# Design review: a minibinder against inosine-5'-monophosphate dehydrogenase

The starting design was a helical minibinder of 94 residues, set against a sequence from Desulfovibrionales inosine-5'-monophosphate dehydrogenase that may be a single domain.

Target: MLKAKDIMTAQVVTLTPDTSIAEAAQTLLEKRINGCPVVNASGKLVGILCQSDLVAQQKRLSLPTVFTLLDGLVPMTSMADLDREMEKIAAISVSQAMTPDPQTVTPETPVEDVATLMVDRGFHTVPVMEAGRVCGVIGMEDILRTLSARK

Starting design: NKLRERYRLIIAYLRDLLEEGKKELVEAFMLIIFIQLRIRFIESGEVNEEILELYEEIFRDFFELAEEYGFPESAREVFESEREWFRELVKRKR

Modelled complex:
């Protein structure tokens, strides 16, 4: 029976709560990661940031958005308007955009239970925790790859 | 039209920031825009041809700015990957 430890990514890329969303976006795209665990200075998991959070949180955090720029919904009529949008990218932190207190699994969690959790709760990324620390991460792609291998 | 005028303002502003040495901020803006473009396009129904042309112009102009101002190779690879992905999505919706 496959376990979380058998399919997880063990070299985990993490973010800190104080990381800017600008740096986070760079990390997510450069590493081709849909979601990153957020770990504080003491090593405690405090959240998860996914690429979709940069869209879903846009109104709450007043993030710059192509939708408003391209659709004309926000009046971008001067350089001062654009200055404010750009300053938000530099000022908004991961802690403001992340999902706090994420659901987690252990290395011994059966893959079927991980898949059920991810599907039932709509999670794209689940941290794997051992001894109070993140030891891995599982994405939906890891689950799908595992299911394809059974054919 | 007003959409194109706003876009030109954005591009002129990004160039001004790059001239001021704020390459990292401009790169971050571009990367966030790519994420938003991808997610919006996946969620959209029908595709407006004028918007498609603007998307391609955005990718082209962002890539040209990244080349002109010497963005890291890793950033340029991301830009090209996002452009190729978008072109494939357009083909599938047509």
């Amino acid at each position: 029976m496959l376990k979380a430890k058998d399919i997880m990514t063990a070299q985990v890329v993490t973010l800190t709560p104080d990381t800017s969303i600008a740096e986070a976006a760079q990390t997510l795209l450069e590493k081709r990661i849909n979601g990153c665990p957020v770990v504080n200075a003491s090593g405690k998991l405090v959240g998860i940031l996914c690429q979709s959070d940069l869209v879903a949180q846009q109104k709450r955090l007043s993030l710059p958005t192509v939708f408003t720029l391209l659709d004309g919904l926000v009046p971008m009529t001067s350089m001062a308007d654009l200055d404010r949008e750009m300053e938000k990218i530099a000022a908004i932190s991961v802690s403001q955009a992340m999902t706090p207190d994420p659901q987690t699994v252990t290395p011994e969690t059966p893959v079927e239970d991980v898949a059920t959790l991810m599907v039932d709760r709509g999670f794209h990324t689940v941290p794997v925790m051992e001894a109070g620390r993140v030891c891995g991460v599982i994405g939906m792609e890891d689950i799908l790859r595992t299911l394809s291998a059974r054919k | 039209n007003k959409l194109r005028e706003r876009y030109r303002l954005i591009i002129a502003y990004l160039r001004d920031l790059l001239e001021e040495g704020k390459k990292e901020l401009v790169e971050a803006f571009m990367l966030i825009i790519f994420i938003q473009l991808r997610i919006r396009f996946i969620e959209s129904g029908e595709v407006n041809e004028e918007i498609l042309e603007l998307y391609e112009e955005i990718f082209r102009d962002f890539f040209e700015l990244a080349e002109e101002y010497g963005f890291p190779e890793s950033a340029r690879e991301v830009f090209e990957s996002e452009r190729e992905w978008f072109r494939e999505l357009v083909k599938r919706k047509r």

Helix 2 formed most of the interface, with binder F29, I32, I35 and I39 on a largely hydrophobic surface that included target I21, L29, V55, M86 and I89. Helix 1 reached target L69, L70 and M79, while helix 4 met target L29 and E30. Every structure and binding outcome here was computed, not measured.

Each step edited the template, meaning the best design up to that point.

## Step 1: L25→V, I35→R, L37→I

This variant was a far poorer predicted binder and could not be placed reliably on the target. Binder I35 had rested against target A25, L29, Q51 and L54. A long, charged arginine probably suited that mostly nonpolar site badly, though the other edits may have contributed.

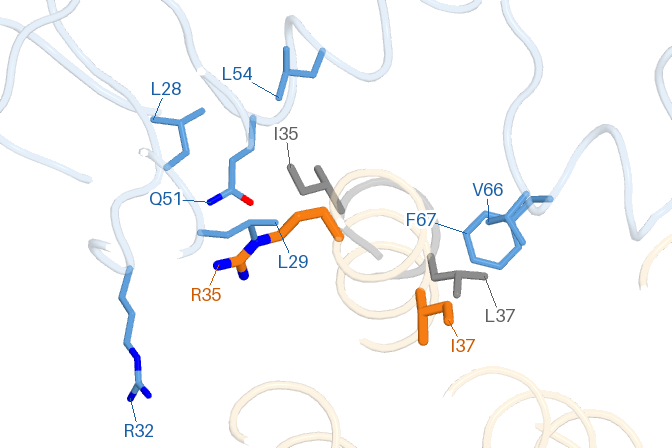
Binder I35→R and L37→I near target L29, L54 and V66, with old side chains gray, new ones orange and target residues blue. Here and below, any dashes link polar atoms that lie close in one sampled model; the description keeps to bonds found in a majority of the models.

## Step 2: L3→A, L9→K, R38→Q

Predicted binding was far worse, with no dependable model of the complex. Binder L3 had touched target L70, binder L9 had grazed target M76, and binder R38 had hydrogen-bonded to target Q51. Which edit mattered was unclear.

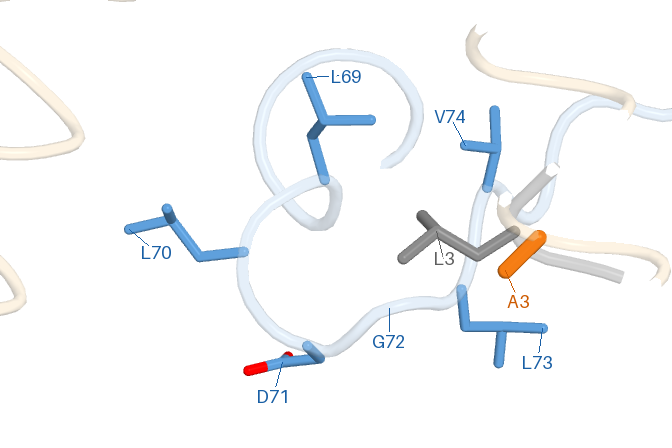
Binder L3→A beside target L69, L70 and G72.

## Step 3: F29→L, R40→I

The pair gave a much poorer predicted binder of uncertain placement. Binder F29 had contacted target L69, M86 and I89, and binder R40 had lain against target F67. Leucine may have been too small to replace the ring, but that edit was not tested alone.

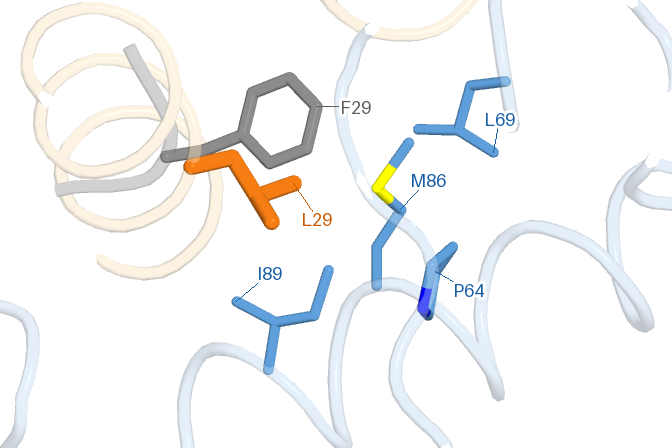
Binder F29→L among target P64, L69, M86 and I89.

## Step 4: L37→S, R38→D, R40→K

The design was predicted to bind worse, and its position was unresolved. Binder L37 had made no consistent contact. Aspartate shortened binder residue 38 and reversed its charge, plausibly costing the bond to target Q51, while lysine preserved the charge at binder position 40.

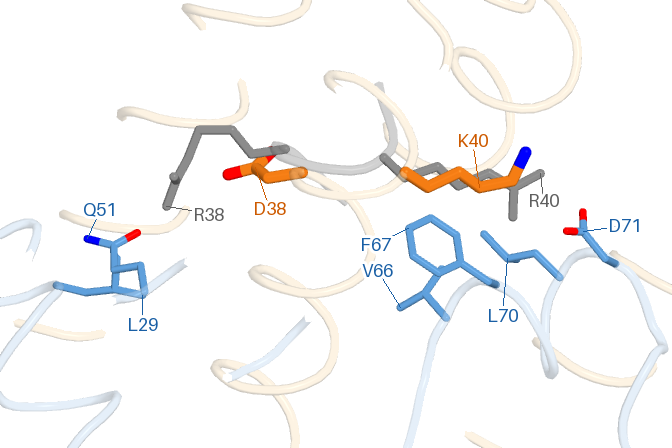
Binder R40→K and R38→D, overlaid on the template's pose, near target L29, Q51 and F67.

## Step 5: R40→L, A75→N

The result was a poorer predicted binder. Binder L40 still met target F67, and binder N75 gained a hydrogen bond to target Q26. However, binder L25, R38 and S74 lost their respective contacts with target M86, Q51 and E30, which may have outweighed the gains.

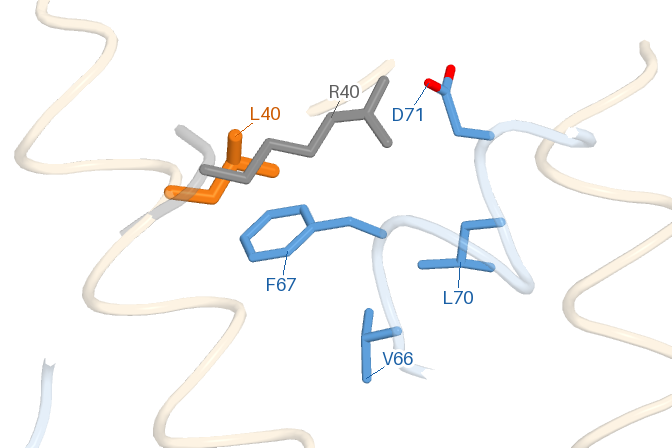
Binder R40→L beside target V66, F67 and L70.

## Step 6: L25→S, R40→Y, V78→A

This design was predicted to bind better and became the template. Binder S25 stayed against target M86 and added a hydrogen bond to its backbone, which a leucine side chain cannot do. Binder Y40 offered target F67 an aromatic partner, while the smaller A78 only skimmed target L29 and E30. Either the bond or the ring could have helped.

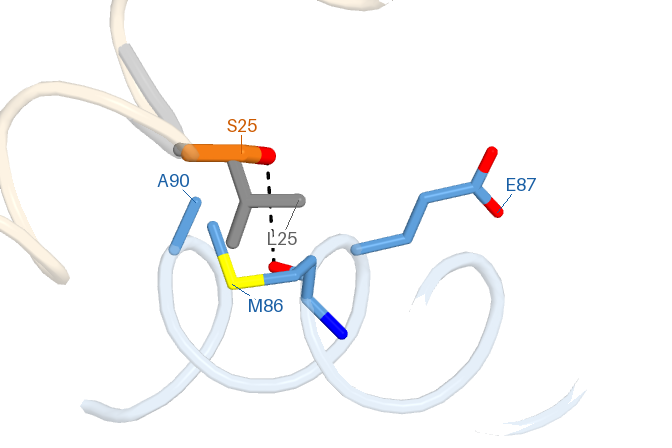
Binder L25→S near target M86, E87 and A90, with the old binder overlaid on the new pose.

## Step 7: I35→V, W85→Y

These edits made a better predicted binder and were carried forward. Binder V35 kept target A25, L29 and Q51 but let go of target L28, and binder Y85 lay against target R32 as tryptophan had. Binder D16 and L17 also picked up target M79. Smaller side chains of similar character may have let the helices settle more favorably.

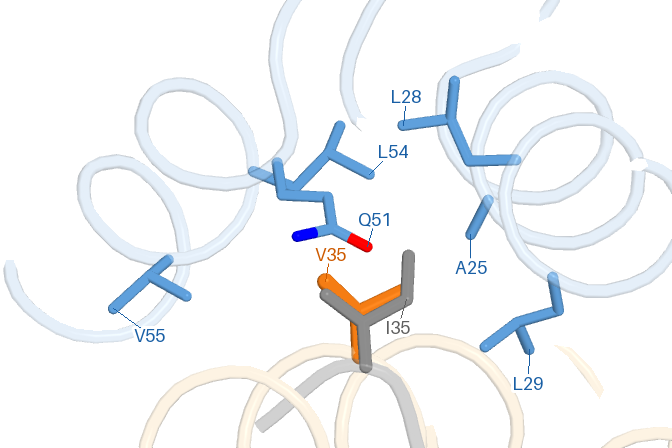
Binder I35→V among target A25, L28, L29 and Q51.

## Step 8: Q36→N, L54→F, A75→V

Predicted binding improved, and all three edits entered the template. The shorter amide of binder N36 traded a hydrogen bond with target Q58 for one with the backbone of target V66. Binder F54 reached target L69 and L70, where leucine had made no lasting contact, plausibly extending the hydrophobic interface. Binder V75, like alanine, only brushed target Q26.

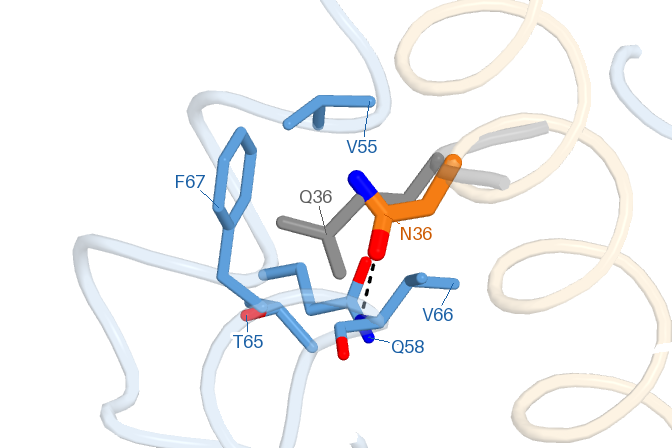
Binder Q36→N near target V55, Q58, T65 and V66.

## Step 9: A28→G, L31→V, F34→L

The variant was predicted to bind far worse. Binder G28 lost target A90, binder L34 lost target L29, and binder V31 moved onto target A25 and L29 as the whole binder shifted. Trimming three side chains on helix 2 probably loosened its fit, and glycine also tends to weaken helices.

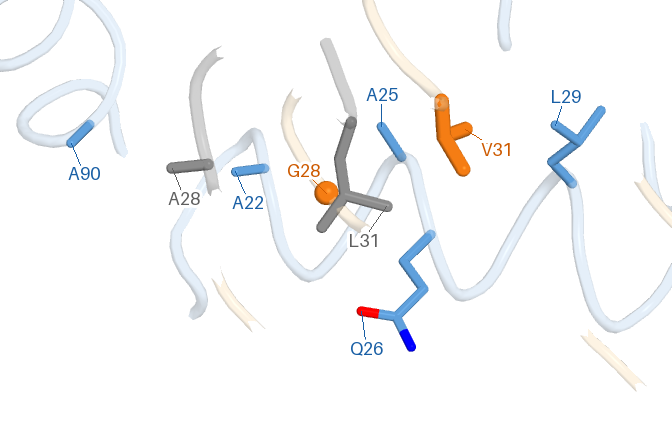
Binder L31→V and A28→G near target A22, Q26, L29 and A90.

## Step 10: Y13→R, L17→F, F34→P

A far poorer predicted binder resulted, without a trustworthy pose. Binder Y13 and L17 had shared target M79, and binder F34 had covered target L29. Proline interrupts backbone hydrogen bonding, so its arrival in the middle of helix 2 was the likeliest cause.

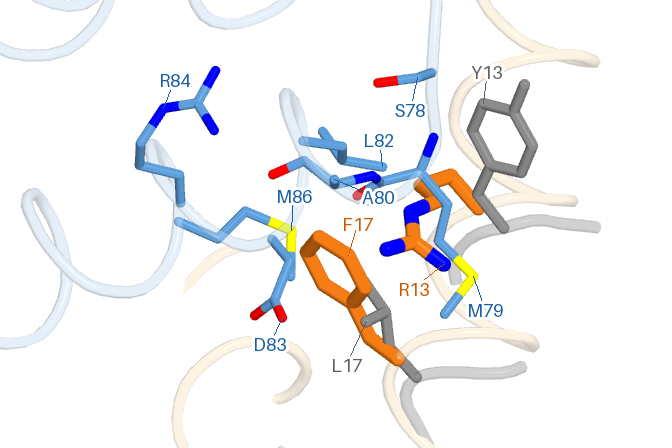
Binder Y13→R and L17→F, overlaid on the template's pose, near target M79, D83 and M86.

## Step 11: R6→L, A28→T

This design was predicted to bind much worse. Binder L6 replaced arginine's hydrogen bond to the target V74 backbone with nonpolar contacts to target L69 and V74. Binder T28 kept target A90 and added target A22 and I89. Elsewhere, binder F29 lost target L63 and binder S74 lost its backbone bond to target Q26. These mixed changes did not explain so large a drop.

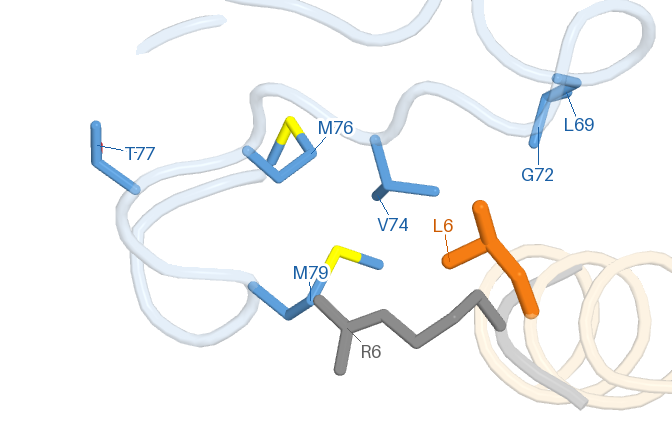
Binder R6→L near target L69, G72, V74 and M76.

## Step 12: L17→M, S81→D, E88→D

Predicted binding fell sharply. Binder M17 lost target M79, and the shorter D88 lost glutamate's salt bridge to target R32. Although the backbone of binder D81 bonded to that arginine, binder R38 now lay close to it too. Weaker packing and less favorable charge pairing may both have counted.

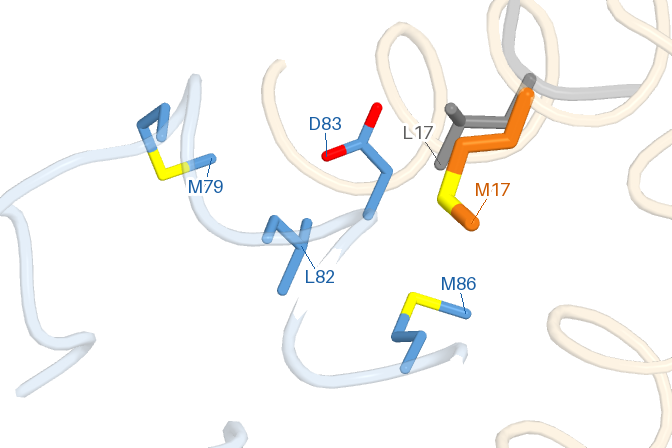
Binder L17→M beside target M79, L82, D83 and M86.

## Step 13: R6→Q, L14→R, E88→D

The variant was a far poorer predicted binder, with no reliable placement. Binder R6 had bonded to the target V74 backbone, binder L14 had met target M86, and binder E88 had paired with target R32. A charge beside methionine and a shortened acid were both plausible liabilities.

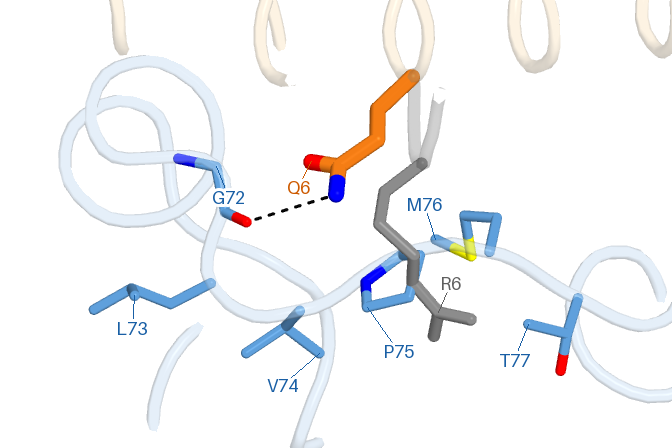
Binder R6→Q near target G72, V74 and M76.

## Step 14: L3→A, I39→M, I42→Q

This was a better predicted binder and became the template. Flexible binder M39 spanned target Q51, S52 and V55, where isoleucine had by then met only Q51. Binder Q42 hydrogen-bonded to target N34 and Q51 from a previously idle position, suggesting that this edge suited an amide. Binder A3 remained peripheral, and binder E84 gained a salt bridge to target R32.

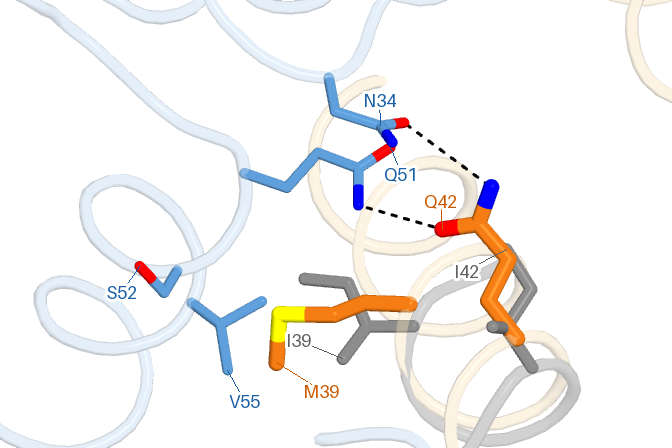
Binder I39→M and I42→Q near target N34, Q51, S52 and V55.

## Step 15: S25→P, A28→T, S74→R

Predicted binding was about the same, so the template stood. Binder R74 formed salt bridges with target E23 and E30, binder P25 added target A90, and binder T28 added target A22 and I89. Binder E84 lost its bridge to target R32. The extra contacts brought no net benefit, perhaps because exposed charges are already well satisfied by water.

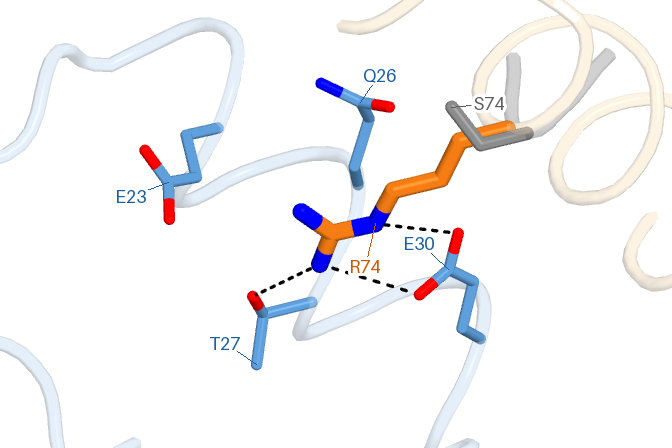
Binder S74→R near target E23, Q26, T27 and E30.

## Step 16: L17→M, V26→N, E84→T

The design was predicted to bind far worse and had no convincing pose. Binder L17 had covered target M79, L82 and D83, binder V26 had grazed target M86, and binder E84 had paired with target R32. Threonine removed that charge. L17→M had now featured in two large drops, though never alone.

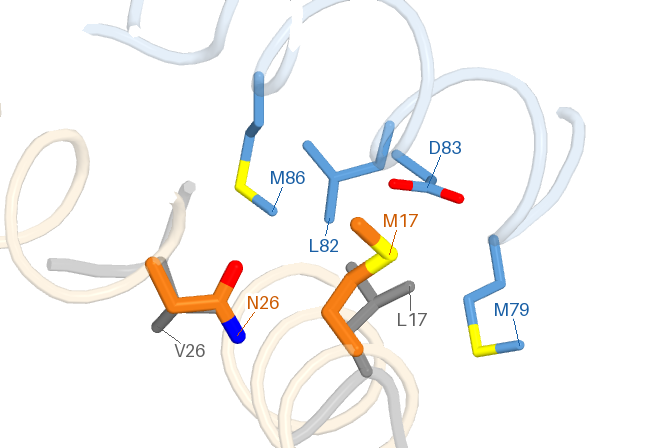
Binder L17→M and V26→N, overlaid on the template's pose, near target M79, L82 and M86.

## Step 17: R6→L, Y13→R, F54→L

This variant was a comparable predicted binder and was not adopted. Binder L6 made no consistent contact, and binder L54 kept target L70 but not L69. Binder R13 stayed on target M79 and L82 and formed a salt bridge with target D83, possibly offsetting those losses. Neither R6→L nor Y13→R therefore forced a drop in every setting.

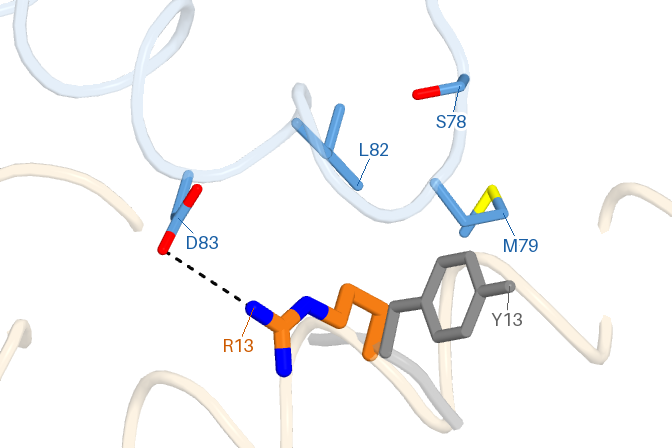
Binder Y13→R beside target S78, M79, L82 and D83.

## Step 18: A3→V, A28→H, E88→L

These edits gave a much poorer predicted binder that could not be positioned with confidence. Binder A3 had been marginal. Histidine may have been too bulky where binder A28 faced target A90, and leucine could not replace the salt bridge from binder E88 to target R32.

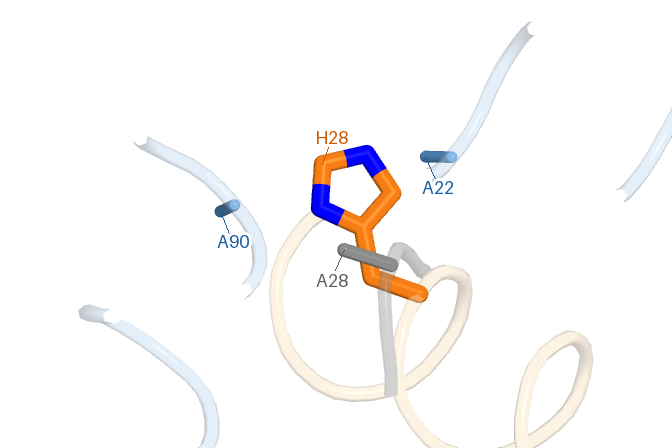
Binder A28→H near target A22 and A90.

## The final design

The best design came from step 14. It carried L3→A, L25→S, I35→V, Q36→N, I39→M, R40→Y, I42→Q, L54→F, A75→V, V78→A and W85→Y. It was predicted to bind far better than the start, with a confidently modelled interface.

Final design: NKARERYRLIIAYLRDLLEEGKKESVEAFMLIIFVNLRMYFQESGEVNEEILEFYEEIFRDFFELAEEYGFPESVREAFESEREYFRELVKRKR

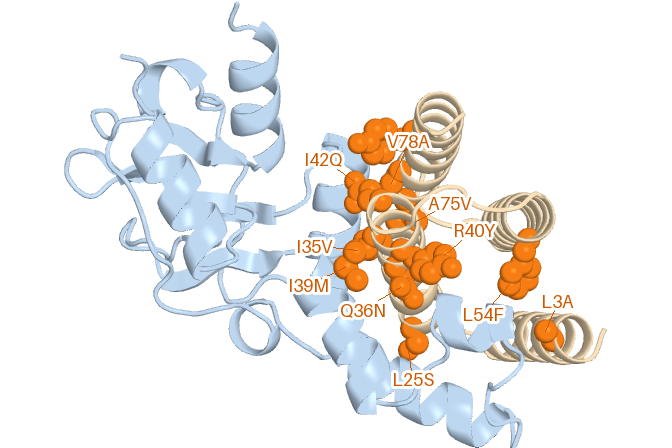
The final complex, with the target pale blue, the binder pale orange and side chains that differ from the start as orange spheres.

## What this target wants

Because edits came in groups, preferences at single positions were inferences. The predictions favored a hydrophobic face on helix 2: binder F29 on target L63, P64 and M86, binder I32 on target I21, L54 and I89, and binder F34 and V35 on target L29. Binder M39 extended this face toward target V55, while aromatic Y40 and F54 covered the target loop from V66 to L70. On helix 1, binder L14 and L17 supplied nonpolar partners for target M86 and M79.

Around that core, the predictions favored polar groups of suitable reach. Binder N36 bonded to the target V66 backbone, binder R38 and Q42 to target Q51, and binder glutamates 84 and 88 paired with target R32. Binder position 28 suited a small residue, with threonine tolerated in one combination, and results at binder positions 6 and 13 also depended on context.

The predictions disfavored combinations that put charge at binder positions 14 or 35, proline in the middle of helix 2, or glycine or histidine at binder position 28. Every variant that replaced binder L17, F29, F34, R38 or E88 was a poorer predicted binder, making these the residues to preserve first.